Nanobody substitutions against a molybdenum cofactor carrier

The target is the molybdenum cofactor carrier from Marinilabiliales bacterium: MISRLRRLSGEIVFDLHNIKIISGGQSGVDRAALDFAIKYKLDCGGFCPKGRLAEDGIISGIYPLIETNSSLYKERTRLNVEISDALLIIYENNIGSGTQLAIEVAKTLNKDYHVIQVPSDEIHIDRILKWLLFLKPANINIAGPRESNDKGIYLHTIEFLEQLYGKK

The starting binder is a nanobody, numbered sequentially along its chain: QVQLQESGGGLVQAGGSLRLSCAASGTSISSFTFGWYRQAPGKERELVAGITSSDNTEYADSVKSRFTISRDNAKNTVYLQMNSLKPEDTAVYYCAAAEHSENGGIYWGQGTQVTVSS

Folding the sequences together gives this model.
């Protein structure tokens, strides 16, 4: 259901699969978004701090992330929101202070954002789909807590994205 | 603020060994992820080894089986044991520590020179 708003007049056709996924590369939601994009051959990228360290180790070179000039996580978070058309926050039990920062940056920059709790039902997933079909972003920052702050969030994020994109 | 100080570098013959230390001060590092990096003249800095707070380790292919990263939380110190050294290992070696809190980031040491003579 996700895939196809089409127009026959030579206009650019919006397709959810053409949205570039932006993430910071941390464990949890960030990693899930990148792994989802790679699995389904979607465009992805984003910034990570100089050094490519996350709580679960080194951020693999397979992830097309650009190291910032700063070592601070909050600066990479700010940059990822700044370069994105919109922000999607995914969480289960604990949003976390880093994710709260992303929301505050989006508010300051007057960027569209939505927050969804996972696992979710069809109504809430459809609301996100309608938001994306209306906004038609070229890219979206997918963010949320790191795994240690919201255990199980990696897998629930994968499941949510598969439902959203109609892969399940 | 976490401050990192590397030590243990120096001149060594090919085939020899060195142990680098990264001593941290300012706070306990038991929850931090660490990496050792190196930079040779004219080259980009590269990751050598990493270790998580639960002692999971990773290594660059070029040093796998020769180098070992370890940590001693009681001493607030991370180590890099370098065996079977080659001239290609000549570089400045840097320690980095990642604190994952909102105001955290990756803290860097000043570096220590390792020179491997043929």
């Amino acid at each position: 259901m996700i895939s196809r708003l089409r127009r026959l007049s030579g206009e650019i056709v919006f397709d959810l699969h053409n949205i570039k996924i932006i993430s910071g590369g941390q464990s949890g939601v960030d990693r899930a978004a990148l792994d989802f994009a790679i699995k389904y051959k979607l465009d992805c990228g984003g910034f990570c701090p100089k050094g490519r360290l996350a709580e679960d180790g080194i951020i693999s070179g397979i992830y097309p992330l650009i190291e910032t000039n700063s070592s601070l996580y909050k600066e990479r978070t700010r940059l990822n929101v700044e370069i994105s058309d919109a922000l999607l926050i995914i969480y289960e039990n604990n949003i976390g202070s880093g994710t709260q920062l992303a929301i505050e940056v989006a508010k300051t920059l007057n960027k569209d954002y939505h927050v969804i709790q996972v696992p979710s039902d069809e109504i809430h997933i459809d609301r996100i789909l309608k938001w994306l079909l209306f906004l038609k972003p070229a890219n979206i920052n997918i963010a949320g807590p790191r795994e240690s702050n919201d255990k199980g969030i990696y897998l629930h994020t994968i499941e949510f994205l598969e439902q959203l994109y109609g892969k399940k | 603020q976490v401050q990192l100080q590397e030590s243990g570098g120096g001149l060594v013959q090919a085939g020899g060994s060195l142990r680098l230390s990264c001593a941290a001060s300012g706070t306990s590092i038991s929850s931090f992820t660490f990496g050792w990096y190196r930079q040779a003249p004219g080259k980009e800095r590269e990751l050598v080894a990493g270790i998580t707070s639960s002692d999971n380790t990773e290594y660059a292919d070029s040093v796998k089986s020769r180098f070992t990263i370890s940590r001693d939380n009681a001493k607030n110190t991370v180590y890099l044991q370098m065996n079977s050294l080659k001239p290609e290992d000549t570089a400045v070696y840097y320690c980095a520590a990642a604190e994952h809190s909102e105001n955290g980031g990756i803290y860097w040491g000043q570096g220590t020179q390792v020179t491997v003579s043929s």

All structures and outcomes here are computed predictions, judged at the interface rather than measured.

Step 1 makes p.Gly50Ala in the binder's CDR2, where glycine only grazes target Ile58. Its predicted effect is to improve binding. Ala50 rests against Ile58, probably filling a small hydrophobic gap with its methyl group. Binder Glu58 gains a hydrogen bond to the Ile58 backbone, and binder Thr33 reaches target Leu53. This becomes the incumbent, the design on which further substitutions are made.

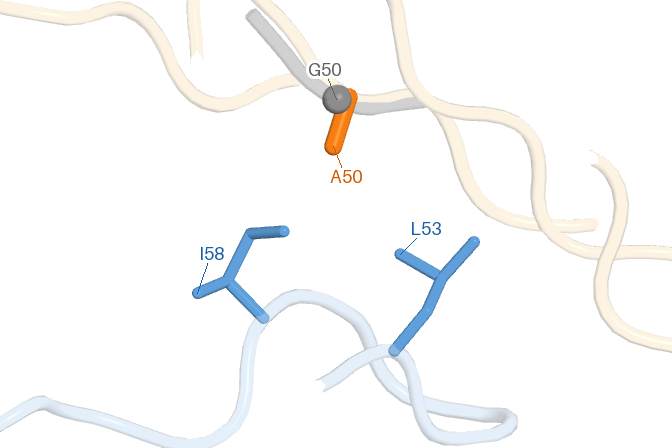
The p.Gly50Ala site with target Leu53 and Ile58, showing the old residue in gray, the new in orange and the target in blue. The close-ups each come from a single predicted structure, whose polar contacts are dashed; the discussion ignores those that don't recur across predictions.

Step 2 makes p.Ala98Leu in CDR3, where alanine sits against target Leu53. The computed call is far worse. No reliable binding pose emerges, suggesting that leucine, though hydrophobic like its neighbour, is too large for the space.

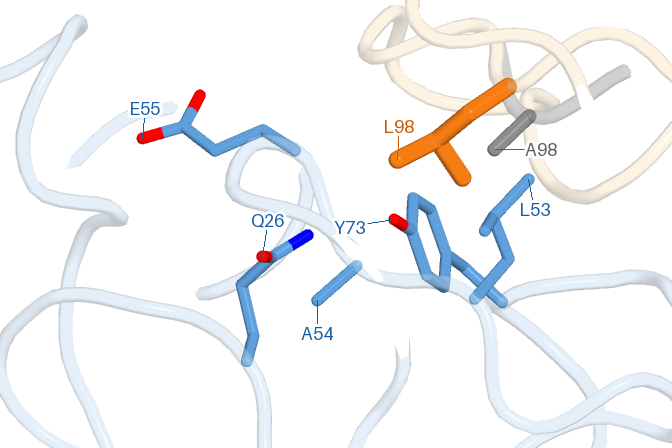
The p.Ala98Leu site with target Leu53, Ala54 and Tyr73.

Step 3 combines p.Thr52Asn in CDR2 with p.Ala98Asp and p.Gly104Ile in CDR3. Thr52 touches target Asp56, Ala98 touches target Leu53, and Gly104 shares a backbone hydrogen bond with target Tyr73. The expected effect is much weaker binding. Asn52 and Asp98 keep their partners, and Asp98 adds a hydrogen bond to Tyr73, but Ile104 disengages and binder Ile106 loses contacts with target Pro49 and Ser71. A buried charge or a disturbed loop backbone could be responsible.

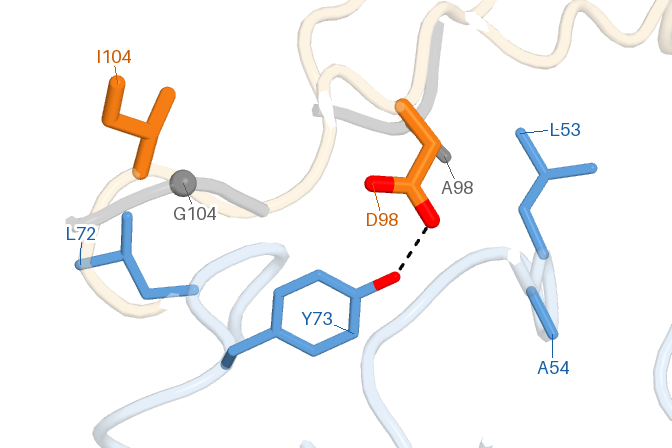
The p.Ala98Asp and p.Gly104Ile sites with target Leu53 and Tyr73.

Step 4 makes p.Tyr107Met in CDR3, where tyrosine brushes target Leu72. The binder is predicted to bind about as readily as before. Methionine is equally peripheral, which probably explains the tolerance, although contacts with target Ala54, Ser97 and Arg146 lapse elsewhere. The incumbent keeps tyrosine.

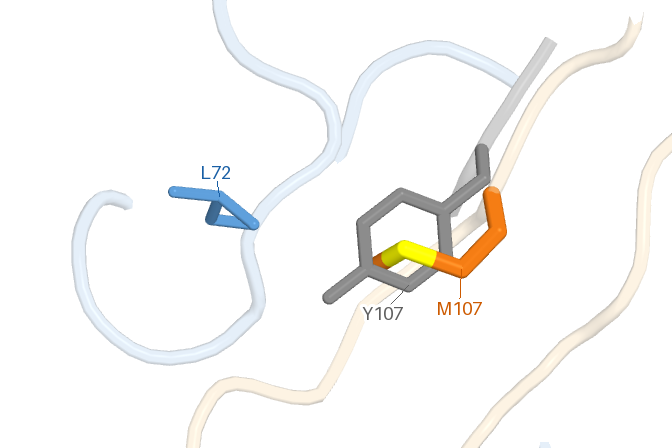
The p.Tyr107Met site with target Leu72.

Step 5 pairs p.Phe34Leu in CDR1 with p.Ile106Val in CDR3. Phe34 grazes target Leu53, while Ile106 lies against target Pro49, Gly51 and Leu53 and hydrogen-bonds through its backbone to Ser71. Interaction is predicted to be disfavoured. Val106 keeps the Ser71 bonds and Leu53 but loses Pro49 and Gly51, and Leu34 makes no lasting contact. Valine's shorter reach is a plausible cause, though not an isolated one.

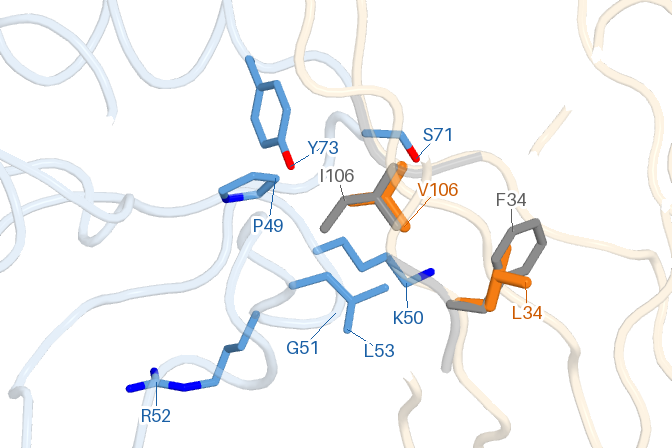
The p.Phe34Leu and p.Ile106Val sites with target Pro49, Gly51, Leu53 and Ser71.

Step 6 combines p.Thr52Asn with p.His100Phe and p.Gly105Ile in CDR3. Thr52 touches target Asp56, His100 contacts target Glu55 and Arg146, and Gly105 skims target Ser71, Leu72 and Tyr73. The change is modelled as affinity-enhancing. Asn52 adds a hydrogen bond to the Asp56 backbone, Phe100 extends to target Ala54 and Tyr73, and Ile105 settles against Ser71 and Leu72. Greater nonpolar burial and the new bond may both contribute. All three substitutions enter the incumbent.

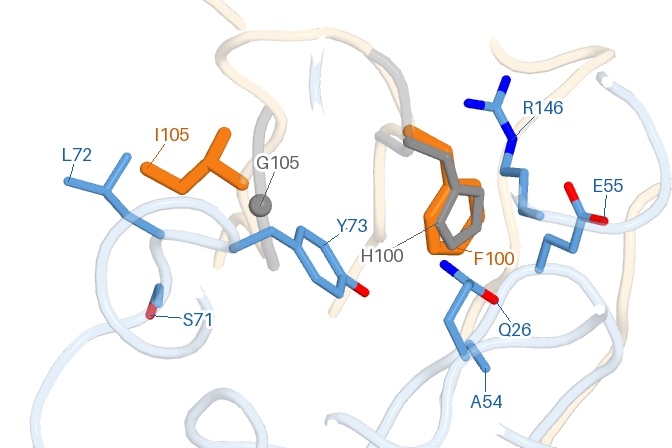
The p.His100Phe and p.Gly105Ile sites with target Ala54, Ser71, Leu72 and Tyr73.

Step 7 pairs p.Ala98Asn with p.Gly104Pro. Ala98 now touches target Leu53 and Tyr73, and Gly104 bonds to the Tyr73 backbone. Relative to the incumbent, the variant sharply reduces predicted binding, leaving no dependable pose. Asparagine may crowd its site, while proline restricts the backbone and cannot donate a hydrogen bond.

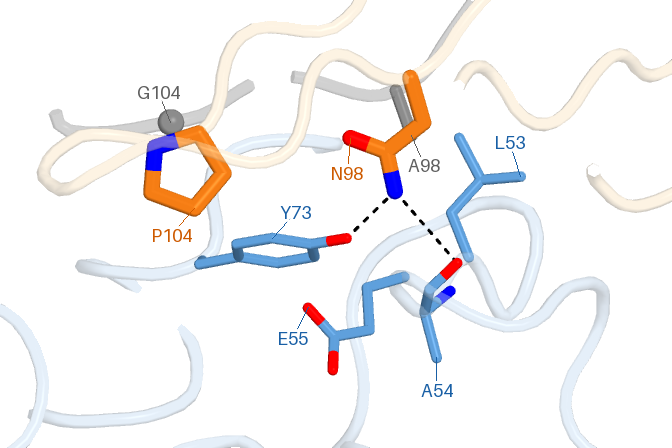
The p.Ala98Asn and p.Gly104Pro sites with target Leu53 and Tyr73.

Step 8 makes p.Asn52Tyr and p.Glu58Tyr in CDR2, replacing residues that hydrogen-bond to the backbones of target Asp56 and Ile58, respectively. The predicted call is far worse. The binder cannot be placed with confidence, perhaps because bulky rings cannot reproduce those close polar contacts.

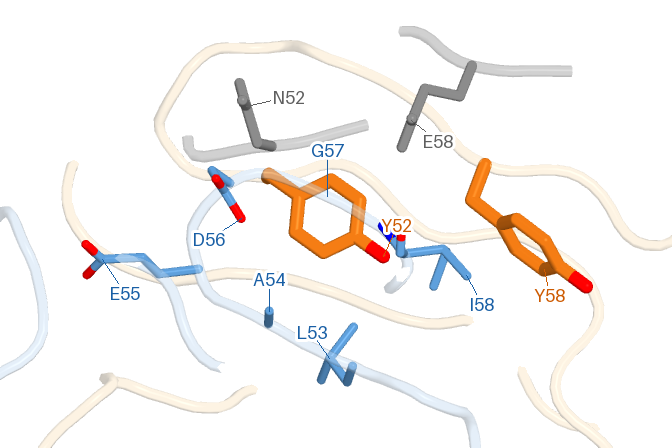
The p.Asn52Tyr and p.Glu58Tyr sites with target Asp56, Gly57 and Ile58.

Step 9 combines p.Thr33Val in CDR1 with p.Glu99Lys and p.Asn103Asp in CDR3. Thr33 hydrogen-bonds to the backbones of target Ala54 and Glu55; Glu99 grazes target Tyr73, and Asn103 target Leu72 and Lys74. Binding is expected to get much weaker, and no trustworthy complex forms. Valine resembles threonine in shape but lacks its hydroxyl, a possible cause alongside the charge changes.

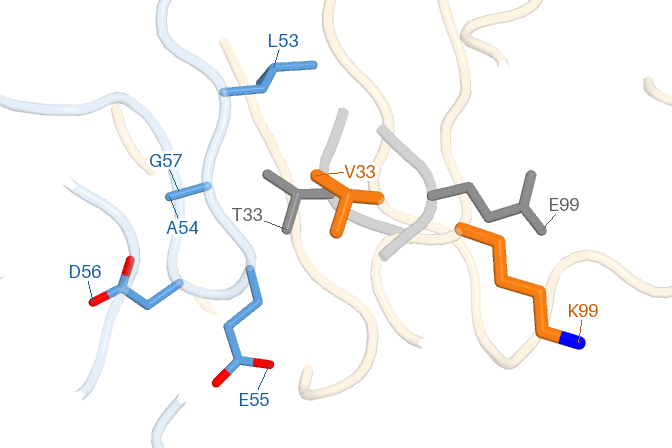
The p.Thr33Val and p.Glu99Lys sites with target Ala54, Glu55 and Gly57.

Step 10 makes p.Ser101Glu and p.Glu102Asp in CDR3. Ser101 has no consistent partner, and Glu102 touches target Ser97. The binder is now predicted to bind more readily. Glu101 forms a salt bridge with target Arg146, while Asp102 largely withdraws from Ser97. Binder Phe100 gains target Gln26 but loses its backbone bond to Arg146, and the backbone of binder Asn103 bonds to Ser97. The charge pairing plausibly helps, though neither substitution is tested alone. Both enter the incumbent.

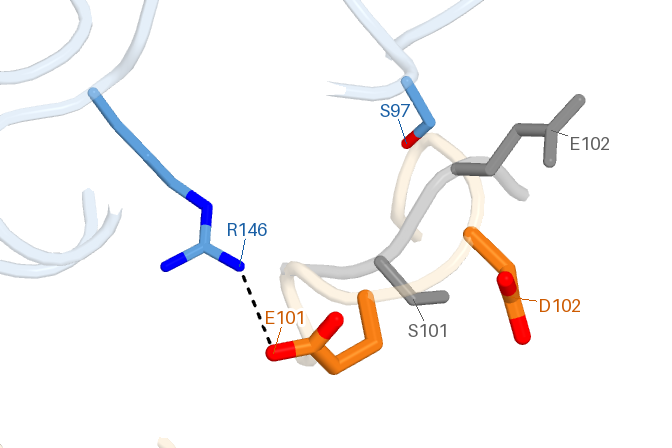
The p.Ser101Glu and p.Glu102Asp sites with target Ser97 and Arg146.

Step 11 combines p.Thr33Tyr and p.Gly35Trp in CDR1 with p.Ala96Tyr in CDR3. Thr33 holds target Ala54, Glu55 and Gly57, while Gly35 and Ala96 just reach target Leu53. Interaction is predicted to be strongly disfavoured. The pose is uncertain; aromatic rings in place of small residues probably leave the target loop too little room.

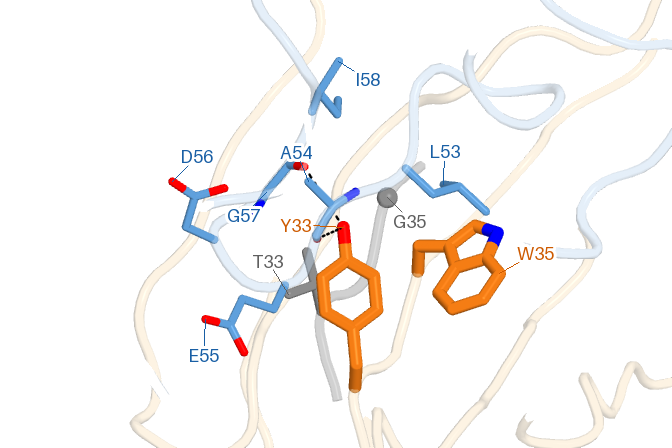
The p.Thr33Tyr and p.Gly35Trp sites with target Leu53, Ala54 and Glu55.

Step 12 pairs p.Ser54Lys in CDR2 with p.Asn103Gly. Binder Ser54 has no stable contact, while Asn103 touches target Ser97 and bonds to it through its backbone. The change is modelled as roughly affinity-neutral. Lys54 stays unengaged and Gly103 only skims the target, suggesting that this Ser97 contact is dispensable. The incumbent stands.

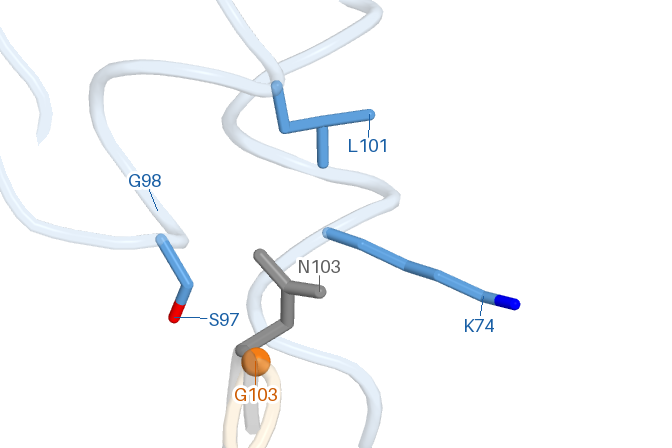
The p.Asn103Gly site with target Lys74 and Ser97.

Step 13 combines p.Glu58Asp, p.Glu101Gly and p.Ile106Thr. Glu58 holds target Ile58, Glu101 pairs with target Arg146, and Ile106 contacts target Pro49, Leu53, Ser71 and Tyr73. What the variant does to predicted binding is reduce it greatly. Asp58 preserves its contacts, but the Arg146 salt bridge disappears and Thr106 retains only backbone pairing with Ser71. Binder Arg45 also loses its salt bridge to target Glu67. Lost hydrophobic packing and charge pairing probably both matter.

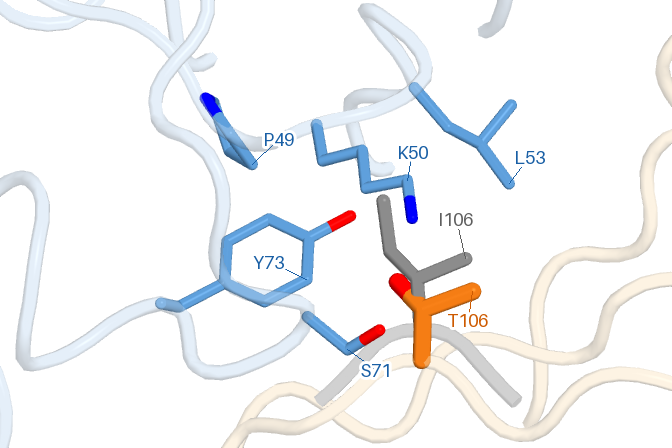
The p.Ile106Thr site with target Pro49, Leu53, Ser71 and Tyr73.

Step 14 makes p.Ala98Phe, at the alanine facing target Leu53. The computed call is far worse, with no credible pose. As with leucine, the likely problem is excess bulk in a tight space.

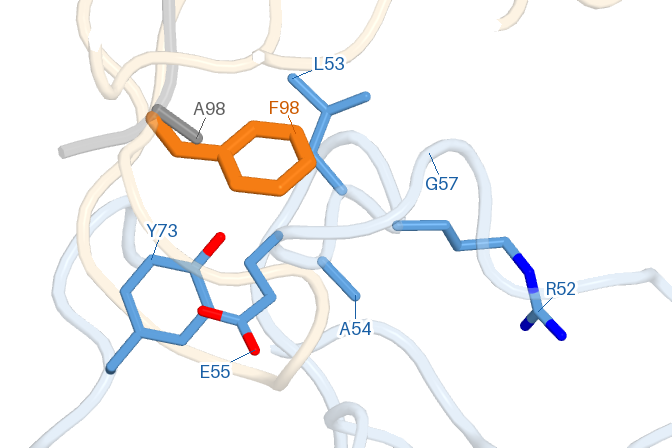
The p.Ala98Phe variant overlaid on the earlier pose, with target Leu53 and Tyr73.

Step 15 makes p.Phe100Leu, where the ring contacts target Gln26, Ala54, Glu55, Tyr73 and Arg146. The expected effect is far weaker binding. No reliable complex emerges, suggesting that hydrophobicity alone is insufficient and that the site suits a broad, flat ring.

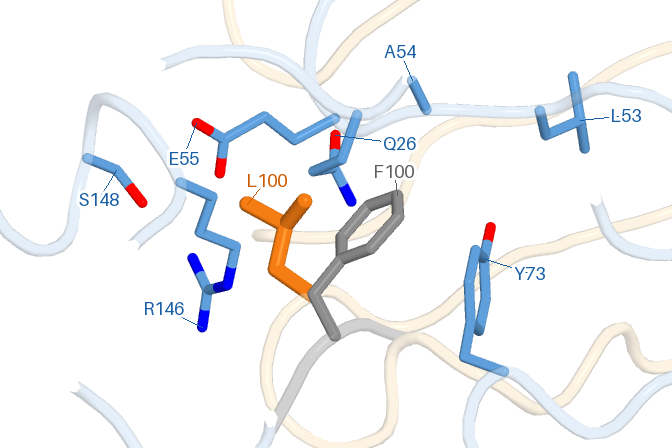
The p.Phe100Leu variant overlaid on the earlier pose, with target Gln26, Tyr73 and Arg146.

Step 16 pairs p.Ala98Leu with p.Ile106Asn. Both original residues touch target Leu53, and Ile106 also contacts target Pro49, Ser71 and Tyr73. The binder is predicted to bind far less readily, and its placement is unresolved. Leu98 was already damaging alone, so any added cost of a polar residue at 106 cannot be separated.

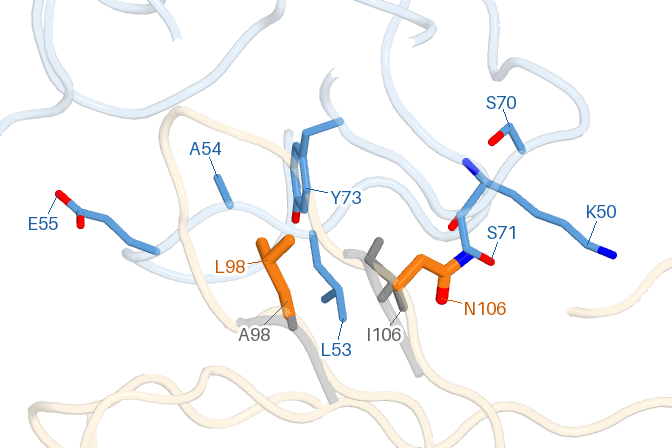
The p.Ala98Leu and p.Ile106Asn variant overlaid on the earlier pose, with target Leu53, Ser71 and Tyr73.

Step 17 pairs p.Thr33Glu with p.Phe100Val. Both original residues engage target Ala54 and Glu55, Thr33 by hydrogen bonding and Phe100 by packing. Interaction is expected to be heavily disfavoured, and no convincing pose remains. Glutamate may be repelled by target Glu55 and Asp56, while valine probably covers too little of the ring's site.

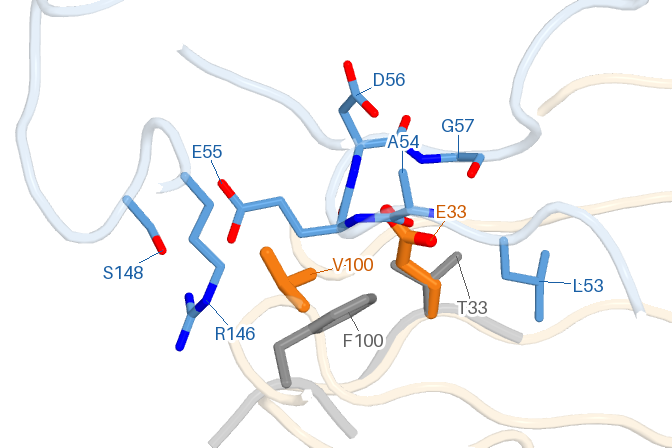
The p.Thr33Glu and p.Phe100Val variant overlaid on the earlier pose, with target Glu55, Asp56 and Arg146.

The best design overall is the incumbent from step 10, predicted to bind far better than the start. It carries p.Gly50Ala, p.Thr52Asn, p.His100Phe, p.Ser101Glu, p.Glu102Asp and p.Gly105Ile, and its interface is modelled with confidence.

Its sequence is: QVQLQESGGGLVQAGGSLRLSCAASGTSISSFTFGWYRQAPGKERELVAAINSSDNTEYADSVKSRFTISRDNAKNTVYLQMNSLKPEDTAVYYCAAAEFEDNGIIYWGQGTQVTVSS

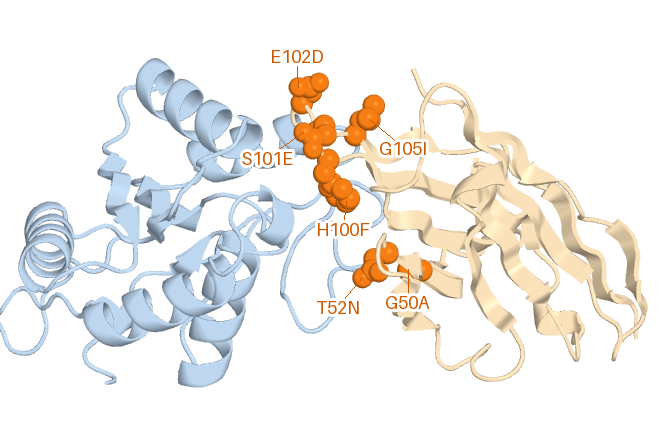
The final complex, with the target pale blue, the binder pale orange and side chains that differ from the start as orange spheres.

The predictions favour a binder that fits closely around the target loop from Pro49 to Ile58 and pairs its CDR3 backbone with target Ser71 and Tyr73. On the binder, that means an aromatic ring at 100, isoleucine at 106, a small alanine at 98 and probably glycine at 104. Binder Thr33, Asn52 and Glu58 supply polar groups for the target's backbone, while framework Tyr37, Arg45, Leu47 and Trp108 add contacts whose importance is untested.

Modest additions are favoured where there seems to be room: alanine at binder position 50 and, on evidence from combined substitutions, isoleucine at 105 and glutamate at 101 facing target Arg146. Binder positions 54, 103 and 107 tolerate the changes of steps 4 and 12. The predictions argue against enlarging binder Ala98 or replacing Phe100 with an aliphatic residue and, less directly, against a shorter or polar residue at 106, loss of the Thr33 hydroxyl, or bulky rings where CDR1 and CDR2 meet the target loop.